Designing a minibinder against a plant cell death associated protein

A phenylalanine on a strand, with isoleucines for neighbors, is the landmark of the binding site on this target, the cell death associated protein from Mesangiospermae. The binder has 64 residues and lays its first helix across the site. All structures and binding outcomes described here are computational predictions, not measurements.

Target sequence: MSEPVPPHEEFIEGVATRDVTIDENSGLGARIYLPQHEPDRSADHNSNKLPVIIHFHGGGFCISRADWYMYYYIYSRLARSAPAIVVSVYLRLAPEHRLPAAIDDGFSALMWLRALARGDHDSYEPWLSNYGDFNRVFLIGDSSGANLVHHVAARAGEVDLSPVRLAGGIPVHPGFVRSERSKSEMEQPESPFLTLDMVDRFLKLALPKGCSKDHPFTCPMGPGSTASGQPQSATVPALRGGDRLDQGHRDGVL

Starting binder: SKEIYMKILRLISKDILQFQLEVAMEYGEKNGISEEEMQEIRDEYARRRKRMNKQFDAIEERLN

Backbone model:
Amino acid sequence: MSEPVPPHEEFIEGVATRDVTIDENSGLGARIYLPQHEPDRSADHNSNKLPVIIHFHGGGFCISRADWYMYYYIYSRLARSAPAIVVSVYLRLAPEHRLPAAIDDGFSALMWLRALARGDHDSYEPWLSNYGDFNRVFLIGDSSGANLVHHVAARAGEVDLSPVRLAGGIPVHPGFVRSERSKSEMEQPESPFLTLDMVDRFLKLALPKGCSKDHPFTCPMGPGSTASGQPQSATVPALRGGDRLDQGHRDGVL
Amino acid sequence: SKEIYMKILRLISKDILQFQLEVAMEYGEKNGISEEEMQEIRDEYARRRKRMNKQFDAIEERLN
């Protein structure tokens, strides 16, 4: 699960990957997933351009990496099936780099996308510059990465992102039902409800000005994984058996 | 834009749930959990999948 996967620039199962440097000064990098492009009926639209998804990995700001097999499994499949370009950020980790370091990294990745979209300086990345649709940028994060989705979107609302448009944020919270399990049971999150506040904030940031509708977008509820203290991404609360977290009735929402 | 958002949400949610099931099954086999308990895990994840799909269907309907 935590085994690193080397990048592969050839298409394997319809996806190619590469590692890039976002900021040479800090060494901040990302892994890009590019789905194999197929011209089809989508060519009636600008089908040469793909939505861009920035991913922030989990691990309590202390562990995991963008190149771990768990993220390769999930995001290669997402890239292929959406289809979309996925940019998974190599976040700086505590304790060597305490918060706000990871938040700064997430924001830097978004600003890097803006630089690519504007053509600022010599900012260029062949996959994103040629195939990315900067009007359809999404943020995704799991566990601690879901917290970054919130913080990065909030900071992004304070700057001019043009021509980048944040079209949505998808916080995945497998760990939020953990040590507050009795509280989670009381909250009764039909799953979308536990994450609705974060989703709603992202929608307000991404939607055109004046959209005041409450958009009940759902995010997978984090499993009750943190109840057993192993909340890493796919930690499975069902294995704990007697934990009331399982009665959270997260109908497939993490 | 809404359609792409919902598509991404459904895809990522499905894949995460499936990955969690696979991890649970792997841990269960490694730790000698009974086949009866292993089946309970599979059944729980099938129920979660159904509920997740129903929630997304309902949300998508309200957005239309």
């Amino acid at each position: 699960m935590s085994e690193p996967v080397p990048p592969h620039e050839e298409f394997i199962e319809g996806v190619a990957t590469r590692d890039v440097t976002i900021d040479e000064n800090s060494g901040l990098g990302a892994r890009i997933y590019l789905p194999q492009h197929e011209p089809d009926r989508s060519a009636d639209h600008n089908s040469n351009k793909l939505p861009v998804i920035i991913h922030f990995h989990g691990g309590g700001f202390c562990i995991s990496r963008a190149d771990w097999y768990m993220y390769y499994y999930i995001y290669s499949r997402l890239a292929r099936s959406a289809p979309a370009i996925v940019v998974s950020v190599y976040l700086r980790l505590a304790p060597e780099h305490r918060l706000p370091a990871a938040i700064d990294d997430g924001f830097s990745a978004l600003m890097w996308l803006r630089a690519l979209a504007r053509g600022d300086h010599d900012s260029y990345e062949p996959w994103l510059s040629n195939y990315g649709d900067f009007n359809r940028v999404f943020l995704i994060g799991d566990s601690s990465g879901a917290n970054l989705v919130h913080h990065v979107a909030a900071r992004a609302g304070e700057v001019d992102l043009s021509p980048v448009r944040l079209a949505g944020g998808i916080p995945v919270h497998p760990g939020f039902v953990r040590s507050e399990r009795s509280k989670s049971e009381m909250e009764q999150p039909e799953s979308p409800f536990l994450t609705l506040d974060m989703v709603d904030r992202f929608l307000k940031l991404a939607l055109p000005k004046g959209c005041s509708k409450d958009h009940p977008f759902t995010c997978p509820m984090g499993p009750g994984s943190t109840a057993s203290g192993q909340p890493q991404s796919a930690t499975v609360p069902a294995l704990r058996g007697g934990d009331r977290l399982d009665q959270g009735h997260r109908d497939g929402v993490l | 834009s809404k359609e792409i958002y919902m598509k991404i949400l459904r895809l990522i949610s499905k894949d995460i749930l499936q990955f969690q099931l696979e991890v649970a099954m792997e841990y269960g086999e490694k730790n000698g959990i009974s086949e009866e308990e292993m089946q309970e895990i599979r059944d729980e994840y099938a129920r979660r999948r159904k509920r997740m799909n129903k929630q997304f269907d309902a949300i998508e309907e309200r957005l239309n």

At the start, binder I4, Y5 and I8 gather around that phenylalanine, target F138. Farther along, binder L11, I12, D15, I16, F19 and E22 follow the target helix running from M70 to S81. Each trial mutates the running best, initially the starting binder, and is compared with it.

1. What does Q18->M/E26->L do? Both positions lie in the binder's first helix, where Q18 grazes target Y73 and E26 makes no lasting contact. The pair is expected to hurt badly, and the starting binder stays. The variant cannot be placed on the target with confidence, so there are no new contacts to read. Making two polar positions hydrophobic may blur which face of the helix should bind, but neither mutation can be blamed alone.

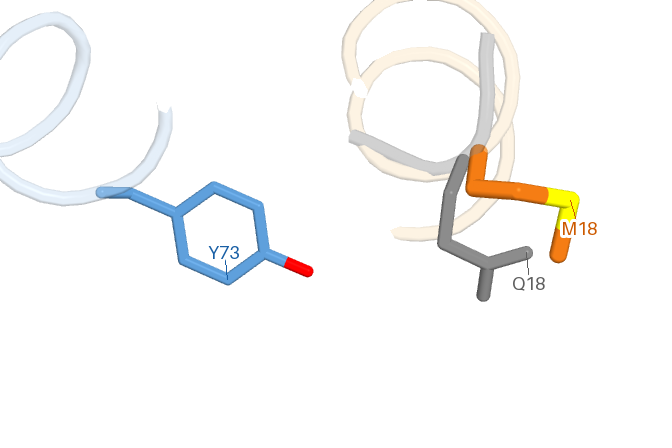
Q18->M near target Y73, with the variant overlaid on the earlier pose, the old side chain in gray, the new in orange and the target in blue. Each close-up shows one of several predicted models, with close polar atoms joined by dashes; only those that persist from model to model count as bonds in the text.

2. How does K7->T/Q18->V/R49->T fare? Binder K7 rests against target A82 and hydrogen bonds to its backbone, Q18 skims target Y73, and R49, in the second helix, has no steady partner. This set is also expected to hurt greatly and is dropped. Again no reliable pose emerges. Threonine may be too short to replace the lysine's hydrogen bond, and three beta-branched residues could weaken the helices, though these effects are not separated.

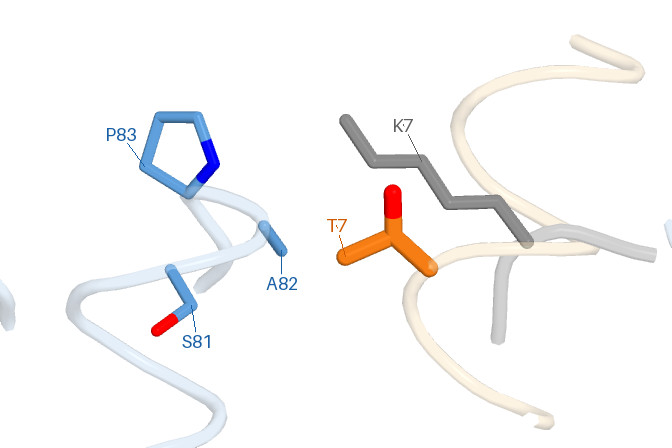
K7->T beside target S81, A82 and P83.

3. What follows from D15->L? Binder D15, midway along the first helix, lies against target R77 and forms a salt bridge with it. The mutation is expected to help greatly, and it enters the running best. Leucine keeps the contact with target R77 and adds L78. As the pose shifts, binder E22 settles against target Y73, while binder I12 and I16 leave target I74. The likely lesson is that covering the leucine and the arginine's aliphatic stem is worth more here than pairing with the charge.

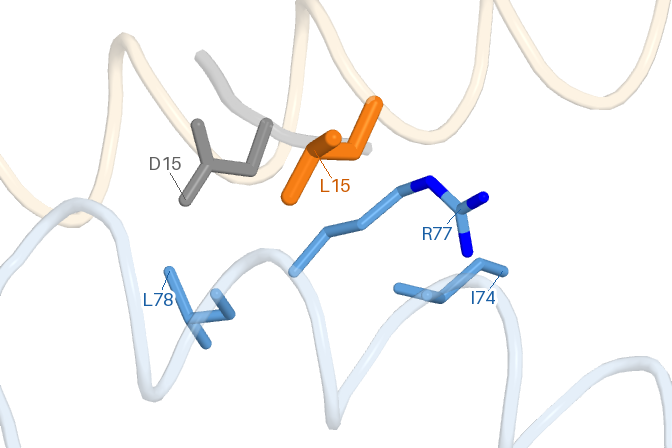
D15->L with target I74, R77 and L78.

4. What is the effect of I16->Y, one position along? In the running best, binder I16 touches target F193. Tyrosine is expected to help and is carried forward. It packs against target I74, D142 and V172 and hydrogen bonds to target Y75, and the adjusted pose brings binder L15 onto target I74, although binder I12 loses target I140. A large ring with a polar tip seems well suited to a pocket that mixes hydrophobic and polar groups.

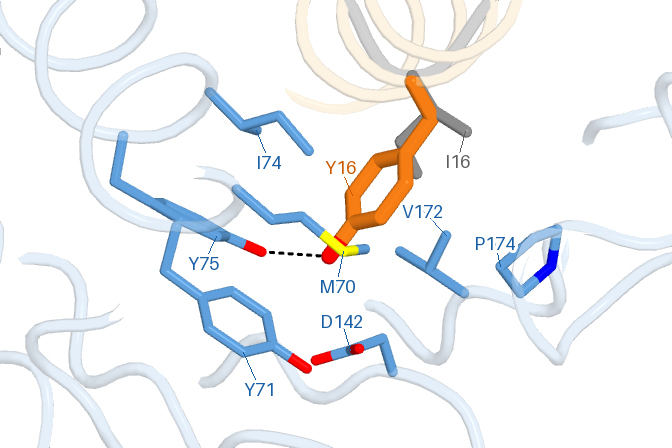
I16->Y among target I74, Y75, D142 and V172, with the old binder overlaid on the new pose.

5. Where does I12->A/Q20->D/R51->A lead? In the first helix, binder I12 sits against target Y75 and V172, and Q20 brushes target P174; binder R51, in the second, has no stable contact. Predicted binding is about unchanged, so the running best stands. The binder takes a different pose, with A12 only grazing target L78, I140 and V172, and neither D20 nor A51 holding the target. Bulk at position 12 may be dispensable, though opposing effects could be cancelling.

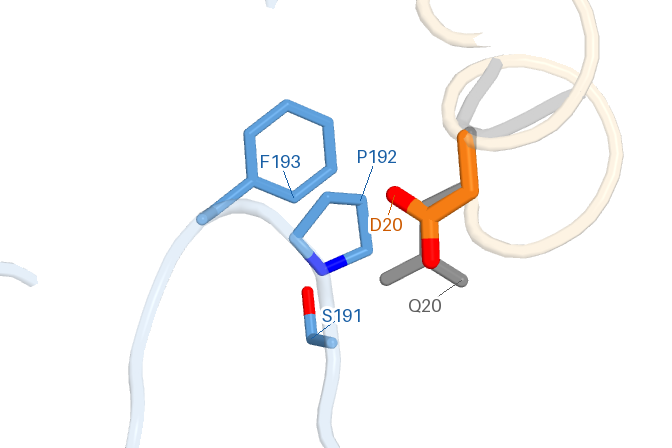
Q20->D near target S191, P192 and F193, with the old binder overlaid on the new pose.

6. What happens with Y16->Q? Binder Y16 contacts target I74, D142 and V172 and shares a hydrogen bond with target Y75. Glutamine is expected to hurt, so tyrosine remains. Of those partners only V172 is kept, and renewed contact between binder I12 and target I140 does not make up the difference. Since both isoleucine and glutamine rank below tyrosine, the pocket probably rewards ring surface and hydrogen bonding together.

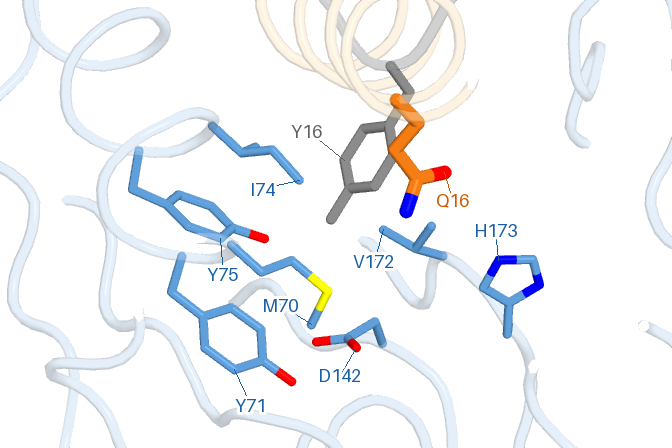
Y16->Q among target I74, Y75, D142 and V172.

7. How does I4->L/F56->L compare? Binder I4, near the start of the first helix, leans on target R136 and F138, while F56, in the second helix, has no regular contact. Together the mutations are expected to help, and both join the running best. Binder L4 keeps target F138 and exchanges R136 for P51, binder I12 regains target I140, and L56 stays clear of the target. Leucine's shape may fit this hydrophobic corner better, but an indirect contribution from position 56 cannot be excluded.

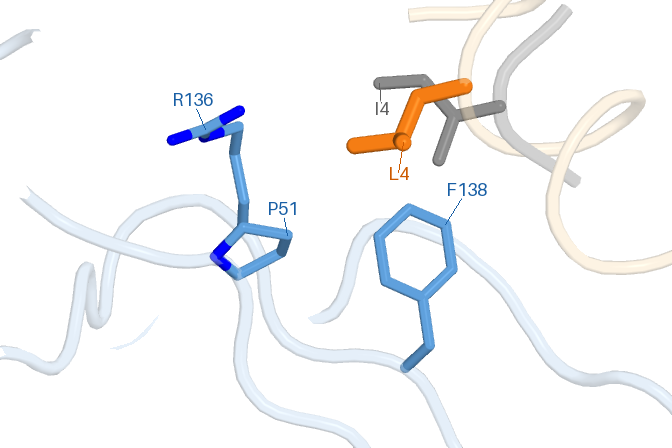
I4->L with target P51, R136 and F138.

8. What comes of Q18->L/Y45->L/R62->S? Binder Q18 lightly touches target Y73, and the second-helix residues Y45 and R62 have no steady partners. The combination is expected to hurt and is set aside. The pose shifts, yet binder L18 still only skims target Y73 and the other two gain nothing, so the contacts do not explain the result. As in trials 1 and 2, a hydrophobic residue at position 18 accompanies a loss, though never on its own.

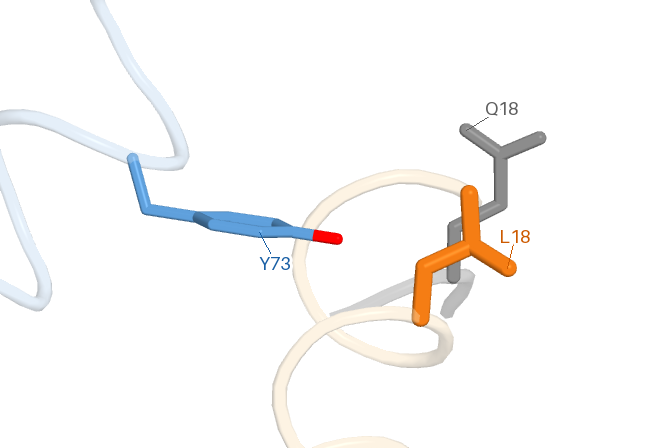
Q18->L beside target Y73.

9. And L4->P? Binder L4 is in contact with target P51 and F138. Proline here is expected to hurt, leaving leucine in place. In the shifted pose, binder P4 scarcely reaches target F138 and no longer meets P51. Its compact ring probably cannot supply the packing that either leucine or isoleucine offers, and it may also disturb the first helical turn.

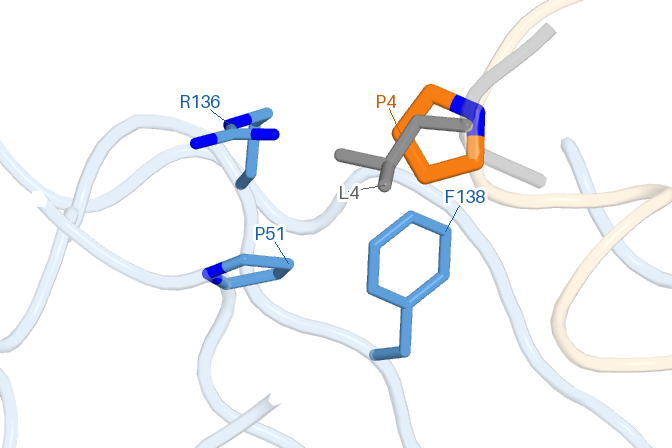
L4->P with target P51, R136 and F138.

10. What does Y45->R/L63->K bring? Both residues belong to the binder's second helix, and neither holds a lasting contact with the target. The pair is expected to hurt severely and is not kept. Binder R45 now touches target P192 but comes close to the positive charge of target R178. Binder K63 meets target P95, and binder I12 loses target I140. Charge repulsion is a plausible cause, as is poorer packing within the binder once two hydrophobic side chains become charged.

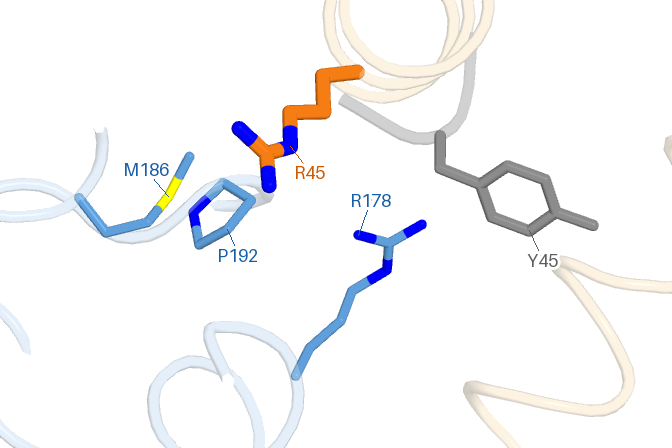
Y45->R near target R178, M186 and P192, with the old binder overlaid on the new pose.

11. How does I12->A/E22->K/I33->Y turn out? Binder I12 lies against target Y75, I140 and V172, E22 touches and hydrogen bonds to target Y73, and I33, in the binder's loop, has no stable contact. The three are expected to help, and all pass into the running best. Binder A12 only brushes target L78, I140 and V172, K22 lies along target Y69 and Y73, and Y33 finds no partner. The pose shifts, adding packing of binder Y5 on target G169 and of binder L9 on target I170. A smaller residue at 12 may let the helix settle while lysine spans the two rings. However, the same alanine comes with no gain in trial 5, and no single mutation can take the credit.

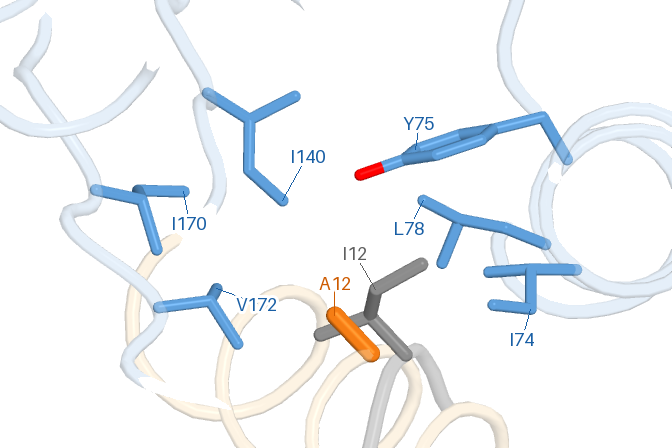
I12->A among target Y75, L78, I140 and V172.

12. What results from Y5->F/Q18->E? Binder Y5 covers target F138, G168, G169 and I170 and hydrogen bonds to the G169 backbone; binder Q18 grazes target Y73. The pair is expected neither to help nor to hurt, and the running best is retained. With a shift in pose, binder F5 keeps target F138 and I170 but lacks the hydrogen bond, while E18 remains marginal. This suggests that the ring matters more than the hydroxyl, unless glutamate offsets a loss.

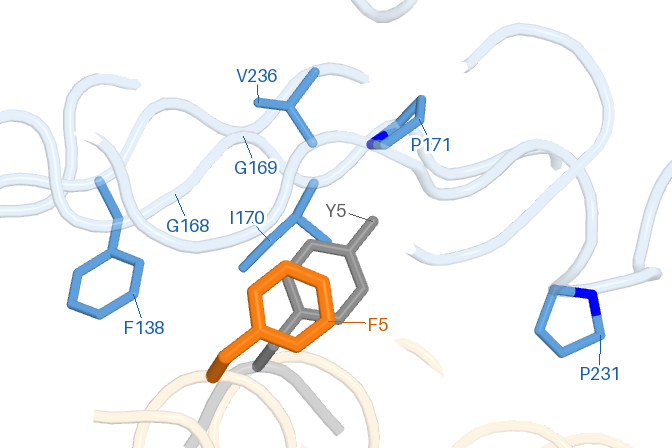
Y5->F with target F138, G168, G169 and I170.

13. What about R62->A? Binder R62 sits near the end of the second helix without a consistent target partner. Expected binding stays about level, and the mutation is not adopted. The pose moves, but alanine makes no steady contact either. The arginine appears unnecessary, which hints that the loss in trial 8 owes more to position 18 or 45.

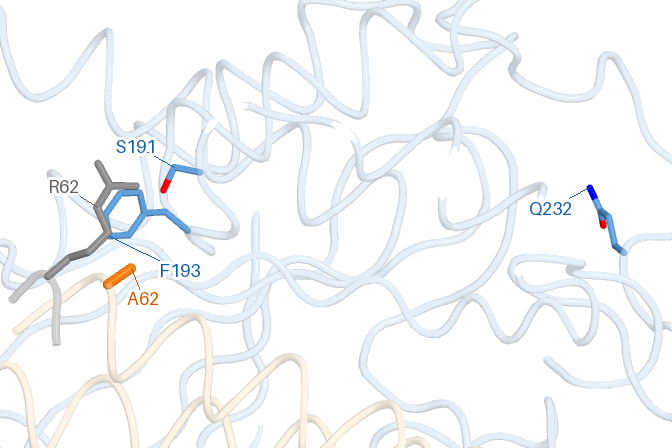
R62->A with target S191, F193 and Q232.

14. How does the binder respond to I8->P/Y45->W? Its I8 nestles among target I53, F138 and I170, while its Y45 has no regular contact. These mutations are expected to hurt a great deal and are discarded. Binder P8 retains only target I170, and W45 gains nothing. In the shifted pose, binder L4 loses target P51, and binder Y5 loses target G168 and its hydrogen bond to G169. Proline, which cannot donate a backbone hydrogen bond, probably distorts this end of the helix, although tryptophan may share the blame.

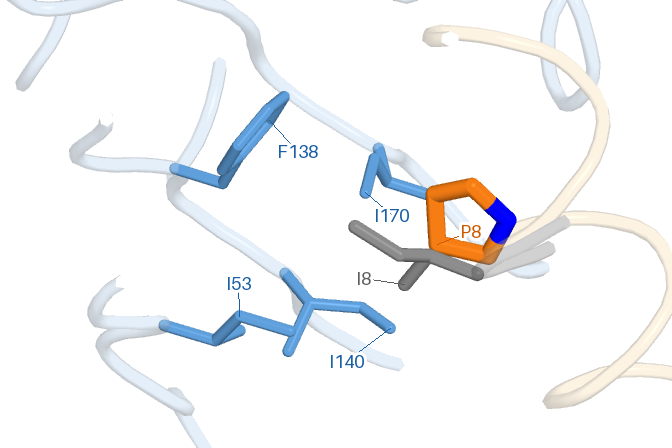
I8->P among target I53, F138, I140 and I170.

15. What does L11->D do? Binder L11, in the first helix, rests on target L78, S81 and A82. Little change in binding is expected, so the running best keeps leucine. Aspartate hydrogen bonds to target S81, binder K7 moves its backbone hydrogen bond from target A82 to S81, and binder A12 closes onto target L78. The new contacts seem to repay the lost packing.

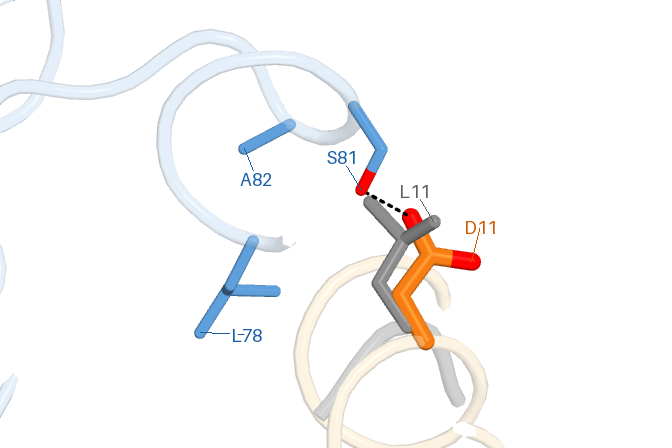
L11->D beside target L78, S81 and A82.

The best design overall comes from trial 11 and carries I4->L/I12->A/D15->L/I16->Y/E22->K/I33->Y/F56->L. It is predicted to bind far better than the starting binder, and its interface is modelled with confidence.

Final binder: SKELYMKILRLASKLYLQFQLKVAMEYGEKNGYSEEEMQEIRDEYARRRKRMNKQLDAIEERLN

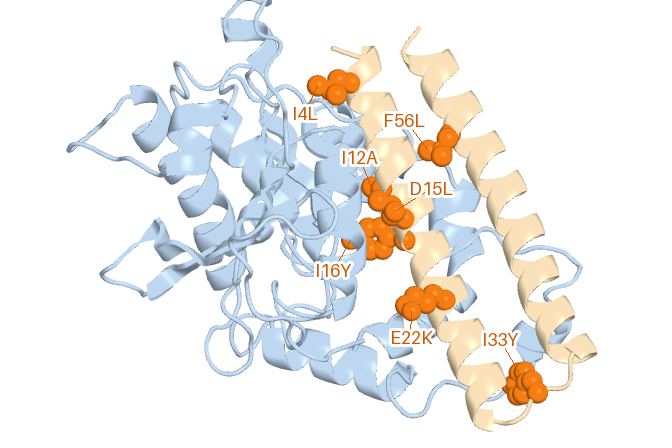
The final complex, with the target in pale blue, the binder in pale orange and the side chains that differ from the start as orange spheres.

The predictions favor a largely hydrophobic face on the binder's first helix. At one end, leucine at 4, an aromatic ring at 5 and isoleucine at 8 surround target F138, with binder L9 on target I170. In the middle lie the clearest preferences: leucine over aspartate at 15, against target I74, R77 and L78, and tyrosine at 16, which in the final model hydrogen bonds to target Y75 and D142. Beyond them, binder F19 and K22 cover target Y69 and Y73. The second helix adds contacts that no trial tests, a salt bridge from binder R48 to target D246 and packing of binder Q55 on target V177 and L239.

Binder position 11 accepts leucine or aspartate, and position 12 can be small. The predictions disfavor proline in the patch facing target F138. On weaker evidence, because these mutations never occur alone, they also favor keeping binder position 18 polar and retaining binder Y45, with no added positive charge beside target R178.